How can a binder grip a helical surface where acidic side chains lie among small hydrophobic patches? Covering charged groups strips away their water, a cost that new interactions must repay. The target posing this problem is a Fido domain-containing protein from Fusobacterium.

Target sequence: MDYQLKNSNSDGEKLKIILEYHIKFERIHPFSDGNGRTGRLIMLALMLENNLTPFVITVENKAKYMDILRNQDIESFVGLVEPLMEEEKKRIIAFKKLSNLQI

Starting nanobody: QVQLQESGGGTVQPGGSLKLSCSAAPEFMASLKKVGWFRQAPGQEREFVAGITWGVGVTYYADSVKGRFTISRDNAMNAVYLQMNSVKAEDTAVYYCAAATNYGGIRYSSDFDYWGQGTQVTVSS

Structure prediction before any mutation:
């Protein structure tokens, strides 16, 4: 996985690889597993290392997220994550604007 | 009015290459969340070829074109491309660009709201 990421993949390829790894990680390491915190922290770290905007699985998305993991459904996972990443980008832009005004 | 415009179609020999383009006005392109390429041969149903998301740019391919076709986008040119390599006779079809303003599925015609008029690709010796 680390080798694939280091070979200069596009942001879309990087995201897909990271999400596929997360699905595999949660299958291999079933923390029994209403707890998947370790897998999500690893996913966050990989996102940040690859300059991808991170995201958080909200309470309202938890059921869909668990279905994605159960079905190993990468396409639905991407469909869940991209809107969440877009919302986080909007928050980052708004925060920078407020910080510049305070200066 | 047609908001998506395909170009780059034509005749190509088996094993050859062709690049299709799909473009639109900058404001319309900025509103999109996904773009797909579909194709329809005479007497066949329209089928998915490739798709790309507008956010991070995740790509999807039909099994029949994997490894031969590449979808990409160019935000500066407000275009999405389909690079067709190692073409085969079965790739002969009218190719359609499709787009939507919502995230979601990308593999079905019903996933898309906007369609171009199509461009013919013919693979012949």
């Amino acid at each position: 996985m680390d080798y694939q990421l280091k070979n200069s993949n596009s942001d879309g390829e990087k995201l897909k690889i990271i999400l596929e790894y997360h699905i595999k990680f949660e299958r291999i390491h079933p923390f029994s597993d209403g707890n998947g915190r370790t897998g999500r922290l690893i996913m966050l770290a990989l996102m940040l290392e690859n300059n991808l905007t991170p995201f958080v699985i909200t309470v309202e998305n938890k059921a869909k997220y668990m279905d994605i993991l159960r079905n190993q459904d990468i396409e639905s996972f991407v469909g869940l994550v991209e809107p969440l990443m877009e919302e986080e980008k909007k928050r980052i832009i708004a925060f920078k604007k407020l910080s510049n005004l305070q200066i | 009015q047609v908001q998506l415009q395909e170009s780059g179609g034509g005749t190509v020999q088996p094993g050859g290459s062709l690049k299709l383009s799909c473009s639109a006005a900058p404001e319309f392109m900025a509103s999109l969340k996904k773009v797909g390429w579909f194709r329809q041969a005479p007497g066949q149903e329209r089928e998915f070829v490739a798709g790309i998301t507008w956010g991070v740019g995740v790509t999807y391919y039909a099994d029949s074109v994997k490894g031969r076709f590449t979808i990409s986008r160019d935000n500066a040119m407000n275009a999405v491309y389909l690079q067709m390599n190692s073409v085969k006779a079965e790739d002969t079809a009218v190719y359609y660009c499709a787009a939507a303003t919502n995230y979601g599925g990308i593999r079905y015609s019903s996933d898309f709201d906007y369609w171009g008029q199509g461009t013919q690709v013919t693979v012949s010796s």

All structures and changes in binding come from computation, not experiment. Residues are numbered sequentially, without an antibody scheme. Each nanobody mutant is built from and compared with the incumbent, the best design so far.

## Positions 60 and 107

What do Y60R and R107I do together? Predicted binding is greatly reduced, and the model cannot place the mutant reliably. Binder Tyr60 and Arg107 both lie against target Glu75, and isoleucine cannot keep Arg107's salt bridge, a plausible cost.

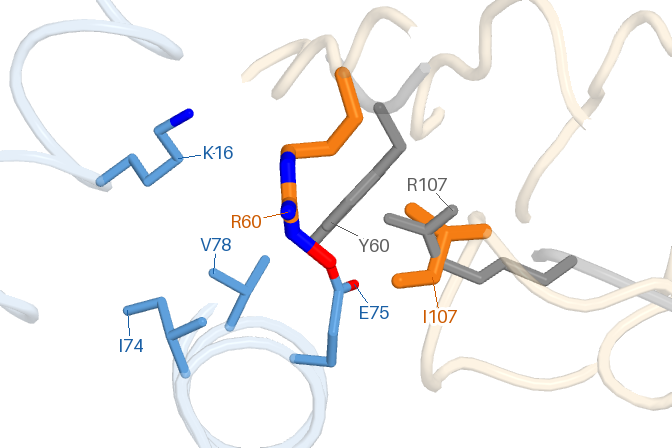
Y60R and R107I near target Lys16 and Glu75, with old side chains gray, new ones orange and target residues blue. Throughout, dashed lines are the polar contacts of just the one model drawn; the text counts only contacts that most of the models share.

## Positions 59, 60 and 103

How do T59S, Y60S and Y103F fare? They score far below the incumbent, with no dependable complex. The binder loses Tyr60's ring beside target Glu75 and Tyr103's hydrogen bond to target Glu86, though their effects cannot be separated here.

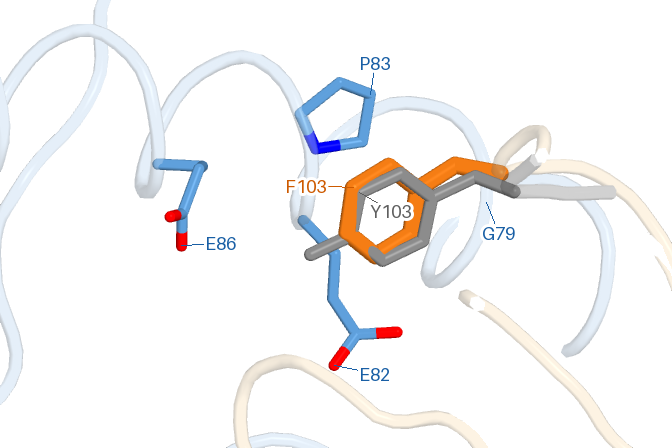
Y103F beside target Glu82, Pro83 and Glu86.

## Positions 56 and 59

What follows from V56P and T59L? Predicted binding is reduced. Binder Leu59 keeps the backbone hydrogen bond to target Lys16. Proline, however, has no backbone NH, and position 56 loses its hydrogen bond to target Glu82, which may explain the decline.

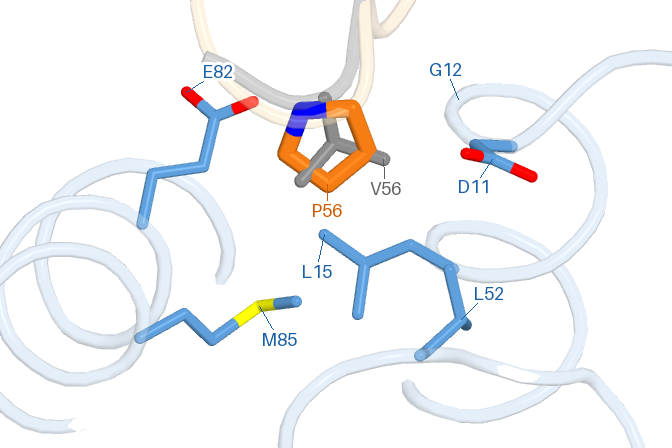
V56P among target Gly12, Leu15, Glu82 and Met85.

## Positions 53 and 103

What about T53V with Y103H? By the model, this mutant is much less likely to bind, and its placement is uncertain. Valine matches binder Thr53 in shape but lacks the hydroxyl that bonds to target Glu82; histidine may also fall short of target Glu86.

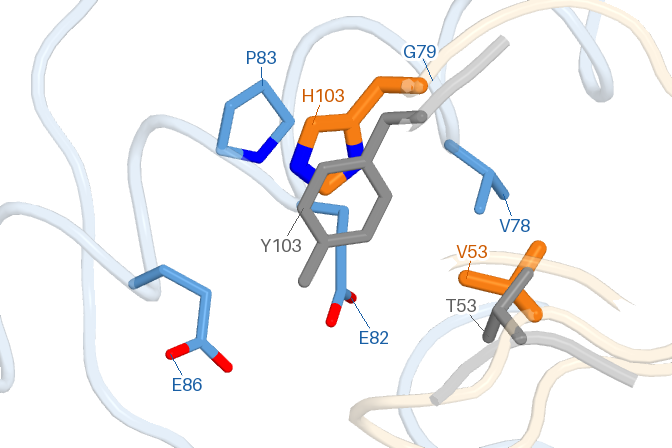
Y103H and T53V near target Glu82 and Glu86.

## Positions 55, 58 and 60

How does the CDR2 loop take G55T, V58Y and Y60F? Predicted binding drops steeply, leaving no trustworthy arrangement. Binder Val58 nestles against target Gly12, Lys16 and Val78, where tyrosine may be too large, although the other mutations could contribute.

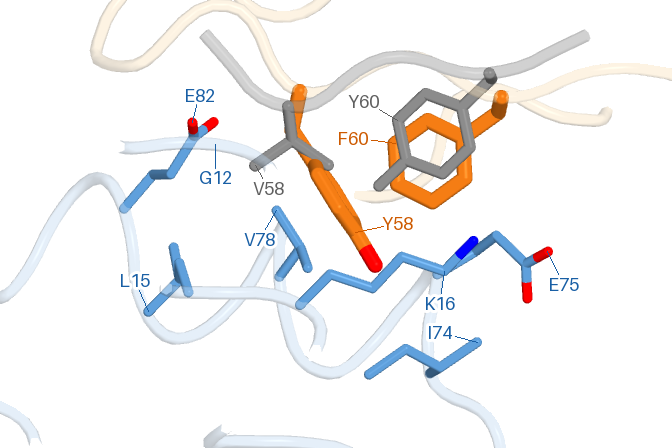
V58Y and Y60F near target Gly12, Lys16, Glu75 and Val78.

## Positions 55, 56 and 107

Where do G55R, V56R and R107N lead? The mutant scores far lower and finds no clear docking. Positive charge might seem suitable here, but binder Val56 touches the target's nonpolar Leu15 and Met85, and asparagine forfeits the salt bridge to target Glu75.

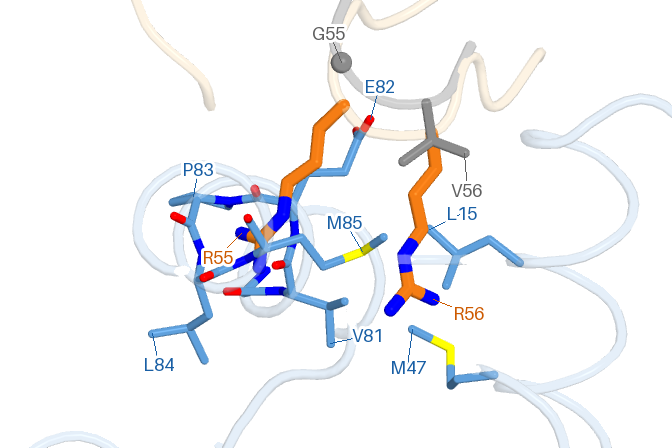
V56R and G55R overlaid on the incumbent's pose, near target Leu15, Glu82 and Met85.

## Positions 53, 57 and 103

What happens with T53D, G57I and Y103M? Binding becomes far less likely in the model, which settles on no reliable geometry. Aspartate at binder position 53 probably repels target Glu82, while methionine lacks the hydroxyl that reaches target Glu86.

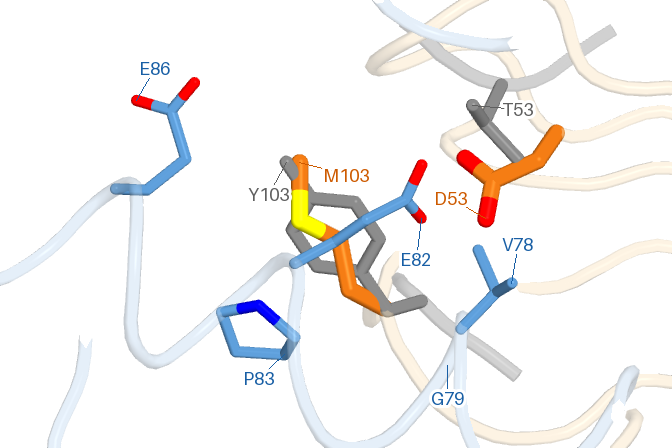
Y103M and T53D near target Glu82, Pro83 and Glu86.

## Positions 56, 57 and 60

How do V56I, G57L and Y60D compare? They fall far below the incumbent, with the interface unresolved. Leucine may crowd the loop where binder Gly57 grazes the target, and aspartate brings a like charge toward target Glu75.

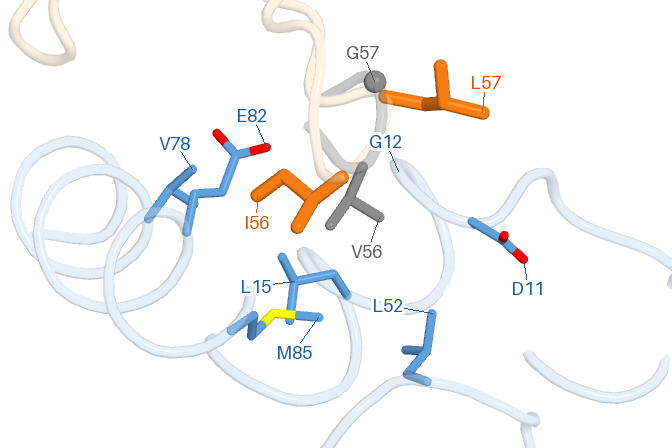
V56I and G57L overlaid on the incumbent's pose, near target Gly12, Leu15 and Glu82.

## Positions 60 and 103

What if Y60V and Y103S shrink both tyrosines? Predicted binding is sharply reduced, and no credible complex emerges. The smaller side chains probably cannot cover target Glu75, Glu82 and Pro83 as the rings do.

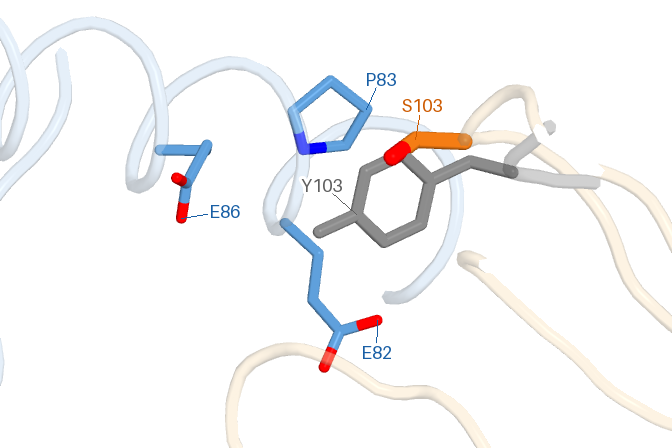
Y103S beside target Glu82, Pro83 and Glu86.

## Positions 55, 56 and 103

What comes of G55S, V56F and Y103F? Predicted binding is essentially unchanged, so the incumbent stays. Binder Phe103 gives up the hydrogen bond to target Glu86, but binder Ser55 supplies another, perhaps compensating. The ring at 56 trades target Asp11 and Leu15 for contact reaching target Lys89.

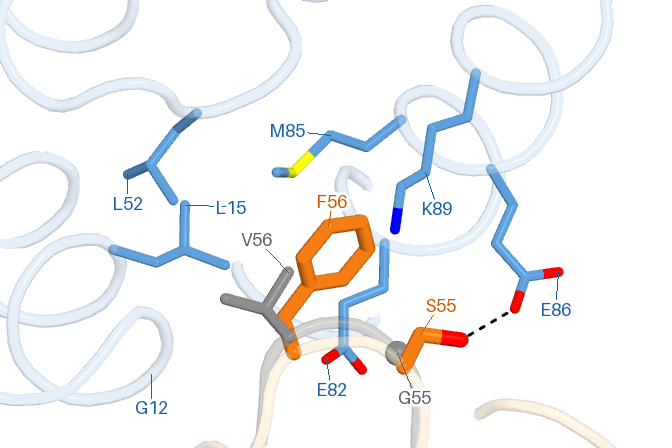
V56F and G55S near target Met85, Glu86 and Lys89.

## Positions 56, 57 and 59

And V56Y, G57R and T59V? The mutant scores about level and is not kept. Binder Tyr56 hydrogen-bonds to target Glu86 and Lys89, but binder Lys33 and Tyr103 lose their bonds to that glutamate. Gains and losses may cancel.

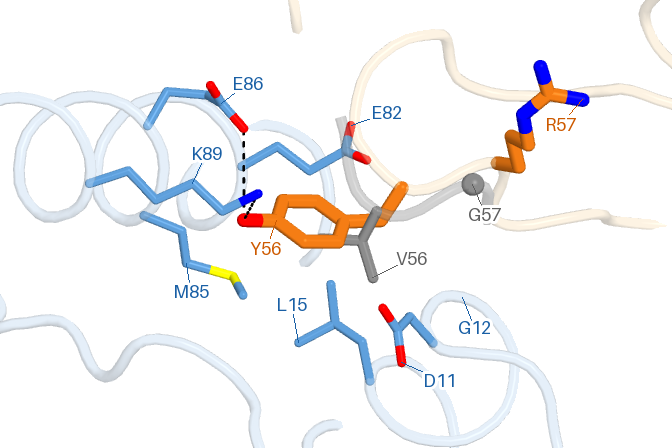
V56Y and G57R near target Gly12, Glu86 and Lys89.

## Positions 53, 60 and 107

What do T53D, Y60R and R107N yield? Predicted binding is much reduced, with no secure orientation. Aspartate again threatens repulsion from target Glu82, while the binder's ring and original salt bridge at target Glu75 are removed.

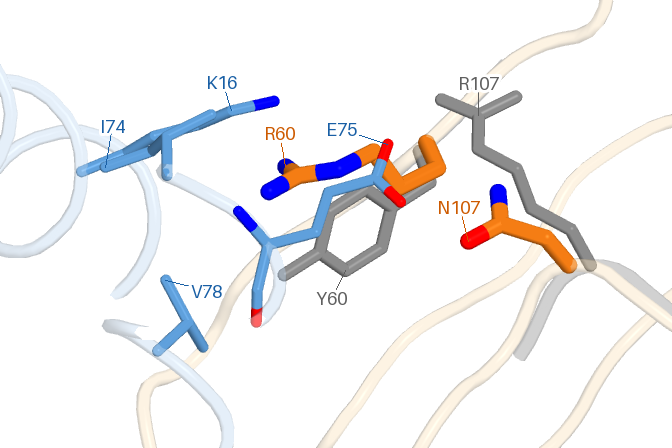
Y60R and R107N overlaid on the incumbent's pose, near target Lys16 and Glu75.

## Position 105

What does G105K do in CDR3? Predicted binding is improved, and this mutant becomes the incumbent. Binder Gly105 has no lasting target contact, whereas lysine forms a salt bridge with target Asp73. This lone mutation apparently recruits a new acidic partner without sacrificing an engaged side chain.

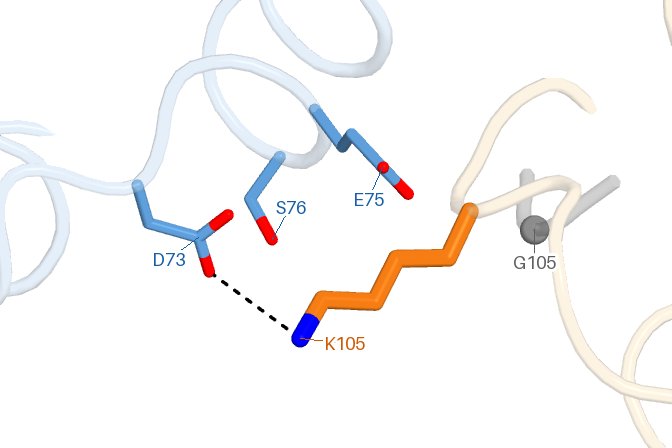
G105K beside target Asp73, Glu75 and Ser76.

## Positions 102 and 103

How do N102T and Y103R perform? They score above the incumbent, and both are carried forward. Binder Arg103 still rests against target Gly79 and Pro83, exchanging tyrosine's hydrogen bond to target Glu86 for a salt bridge with target Glu82. Elsewhere, binder Ile106 meets target Glu75, while binder Lys33 loses its salt bridge. Position 102 makes no steady contact before or after, so arginine is the likelier cause, though it is not tested alone.

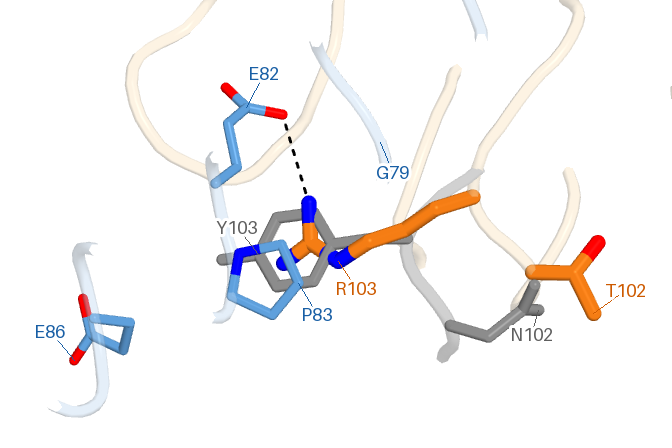
Y103R and N102T with target Gly79, Glu82, Pro83 and Glu86.

## Position 109

What is the effect of S109T? Predicted binding holds about steady, and the mutation is left behind. Neither serine nor threonine engages the target persistently here.

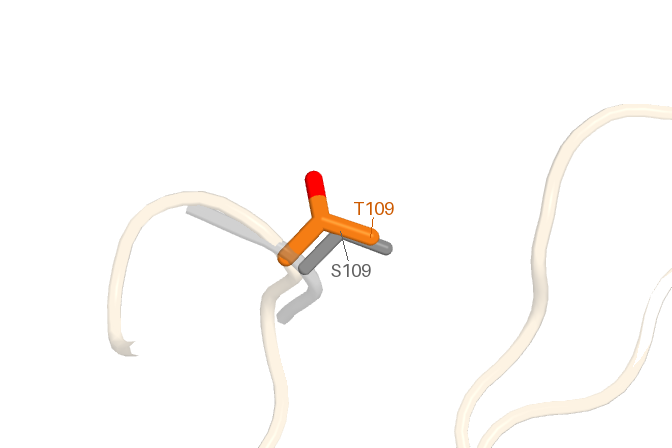
S109T, with no target residue close enough to draw.

## Position 58

How does V58L turn out? The mutant scores far below the incumbent and cannot be placed with confidence. Leucine is just one carbon larger and branches differently, suggesting that the fit against target Gly12, Lys16 and Val78 depends on shape as well as hydrophobicity.

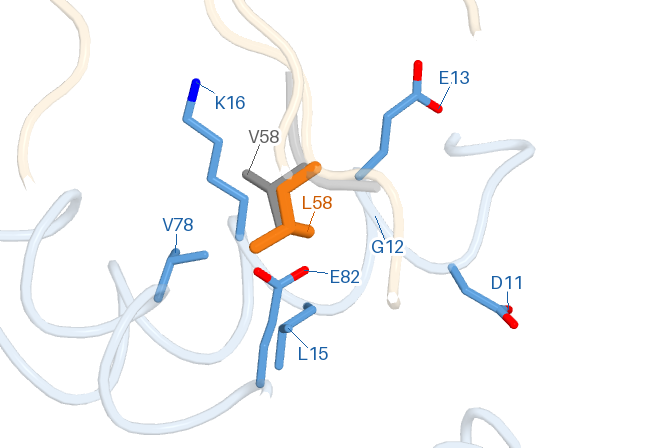
V58L overlaid on the incumbent's pose, near target Gly12, Lys16 and Val78.

## Positions 54, 56 and 100

What results from W54M, V56Y and A100G? By the model, the mutant is more likely to bind, and all three mutations are kept. Binder Tyr56 retains valine's contacts with target Leu15, Glu82 and Met85, leaves Asp11, and restores a backbone hydrogen bond to target Gly12 that the incumbent lacks. Positions 54 and 100 have no stable target contacts but may affect loop shape. Since V56Y earlier appears in a neutral combination, tyrosine alone cannot take the credit.

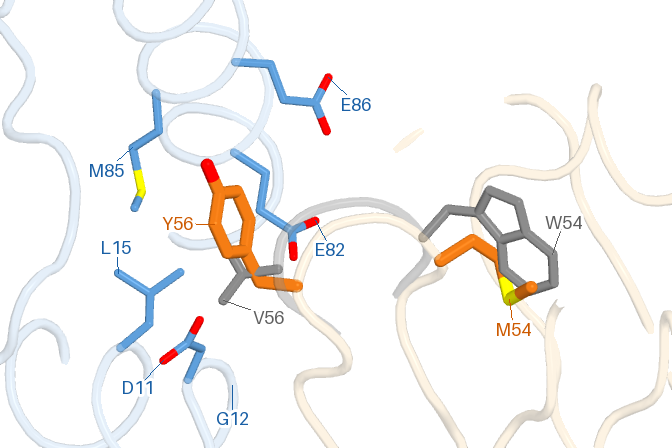
V56Y and W54M with target Gly12, Leu15, Glu82 and Met85.

This last mutant is the best overall, with a confidently modelled interface and predicted binding far above that of the start.

Final sequence: QVQLQESGGGTVQPGGSLKLSCSAAPEFMASLKKVGWFRQAPGQEREFVAGITMGYGVTYYADSVKGRFTISRDNAMNAVYLQMNSVKAEDTAVYYCAAGTTRGKIRYSSDFDYWGQGTQVTVSS

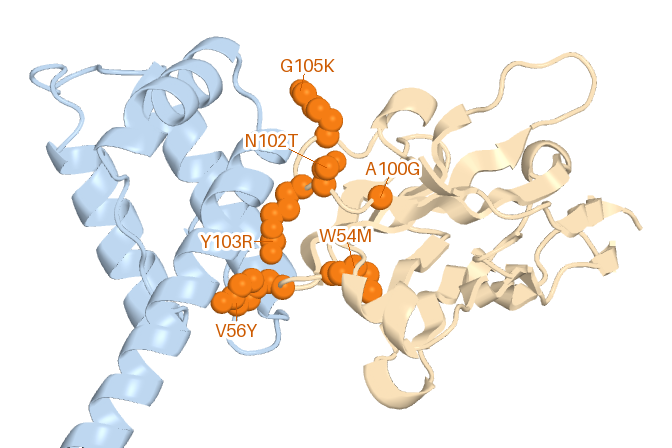
The final complex, with the target pale blue, the binder pale orange and side chains that differ from the start as orange spheres.

## What the target wants

The predictions favor long, positive CDR3 side chains facing the target's acids. In the final design, binder Arg103 pairs with target Glu82 and Glu86, binder Lys105 with target Asp73, and binder Arg107 with target Glu75, which binder Ile106 also touches.

In CDR2 they favor close fit: Thr53's hydroxyl for target Glu82, a compact valine at 58, and Tyr60's ring against target Lys16 and Glu75. Position 56 accommodates valine or an aromatic ring beside target Met85, and the binder backbone at 56 and 59 bonds to target Gly12, Glu82 and Lys16.

The predictions argue most directly against enlarging binder Val58. On the less certain evidence of combined mutations, they also discourage proline or arginine at 56, aspartate at 53 or 60, and giving up binder Tyr60 or Arg107.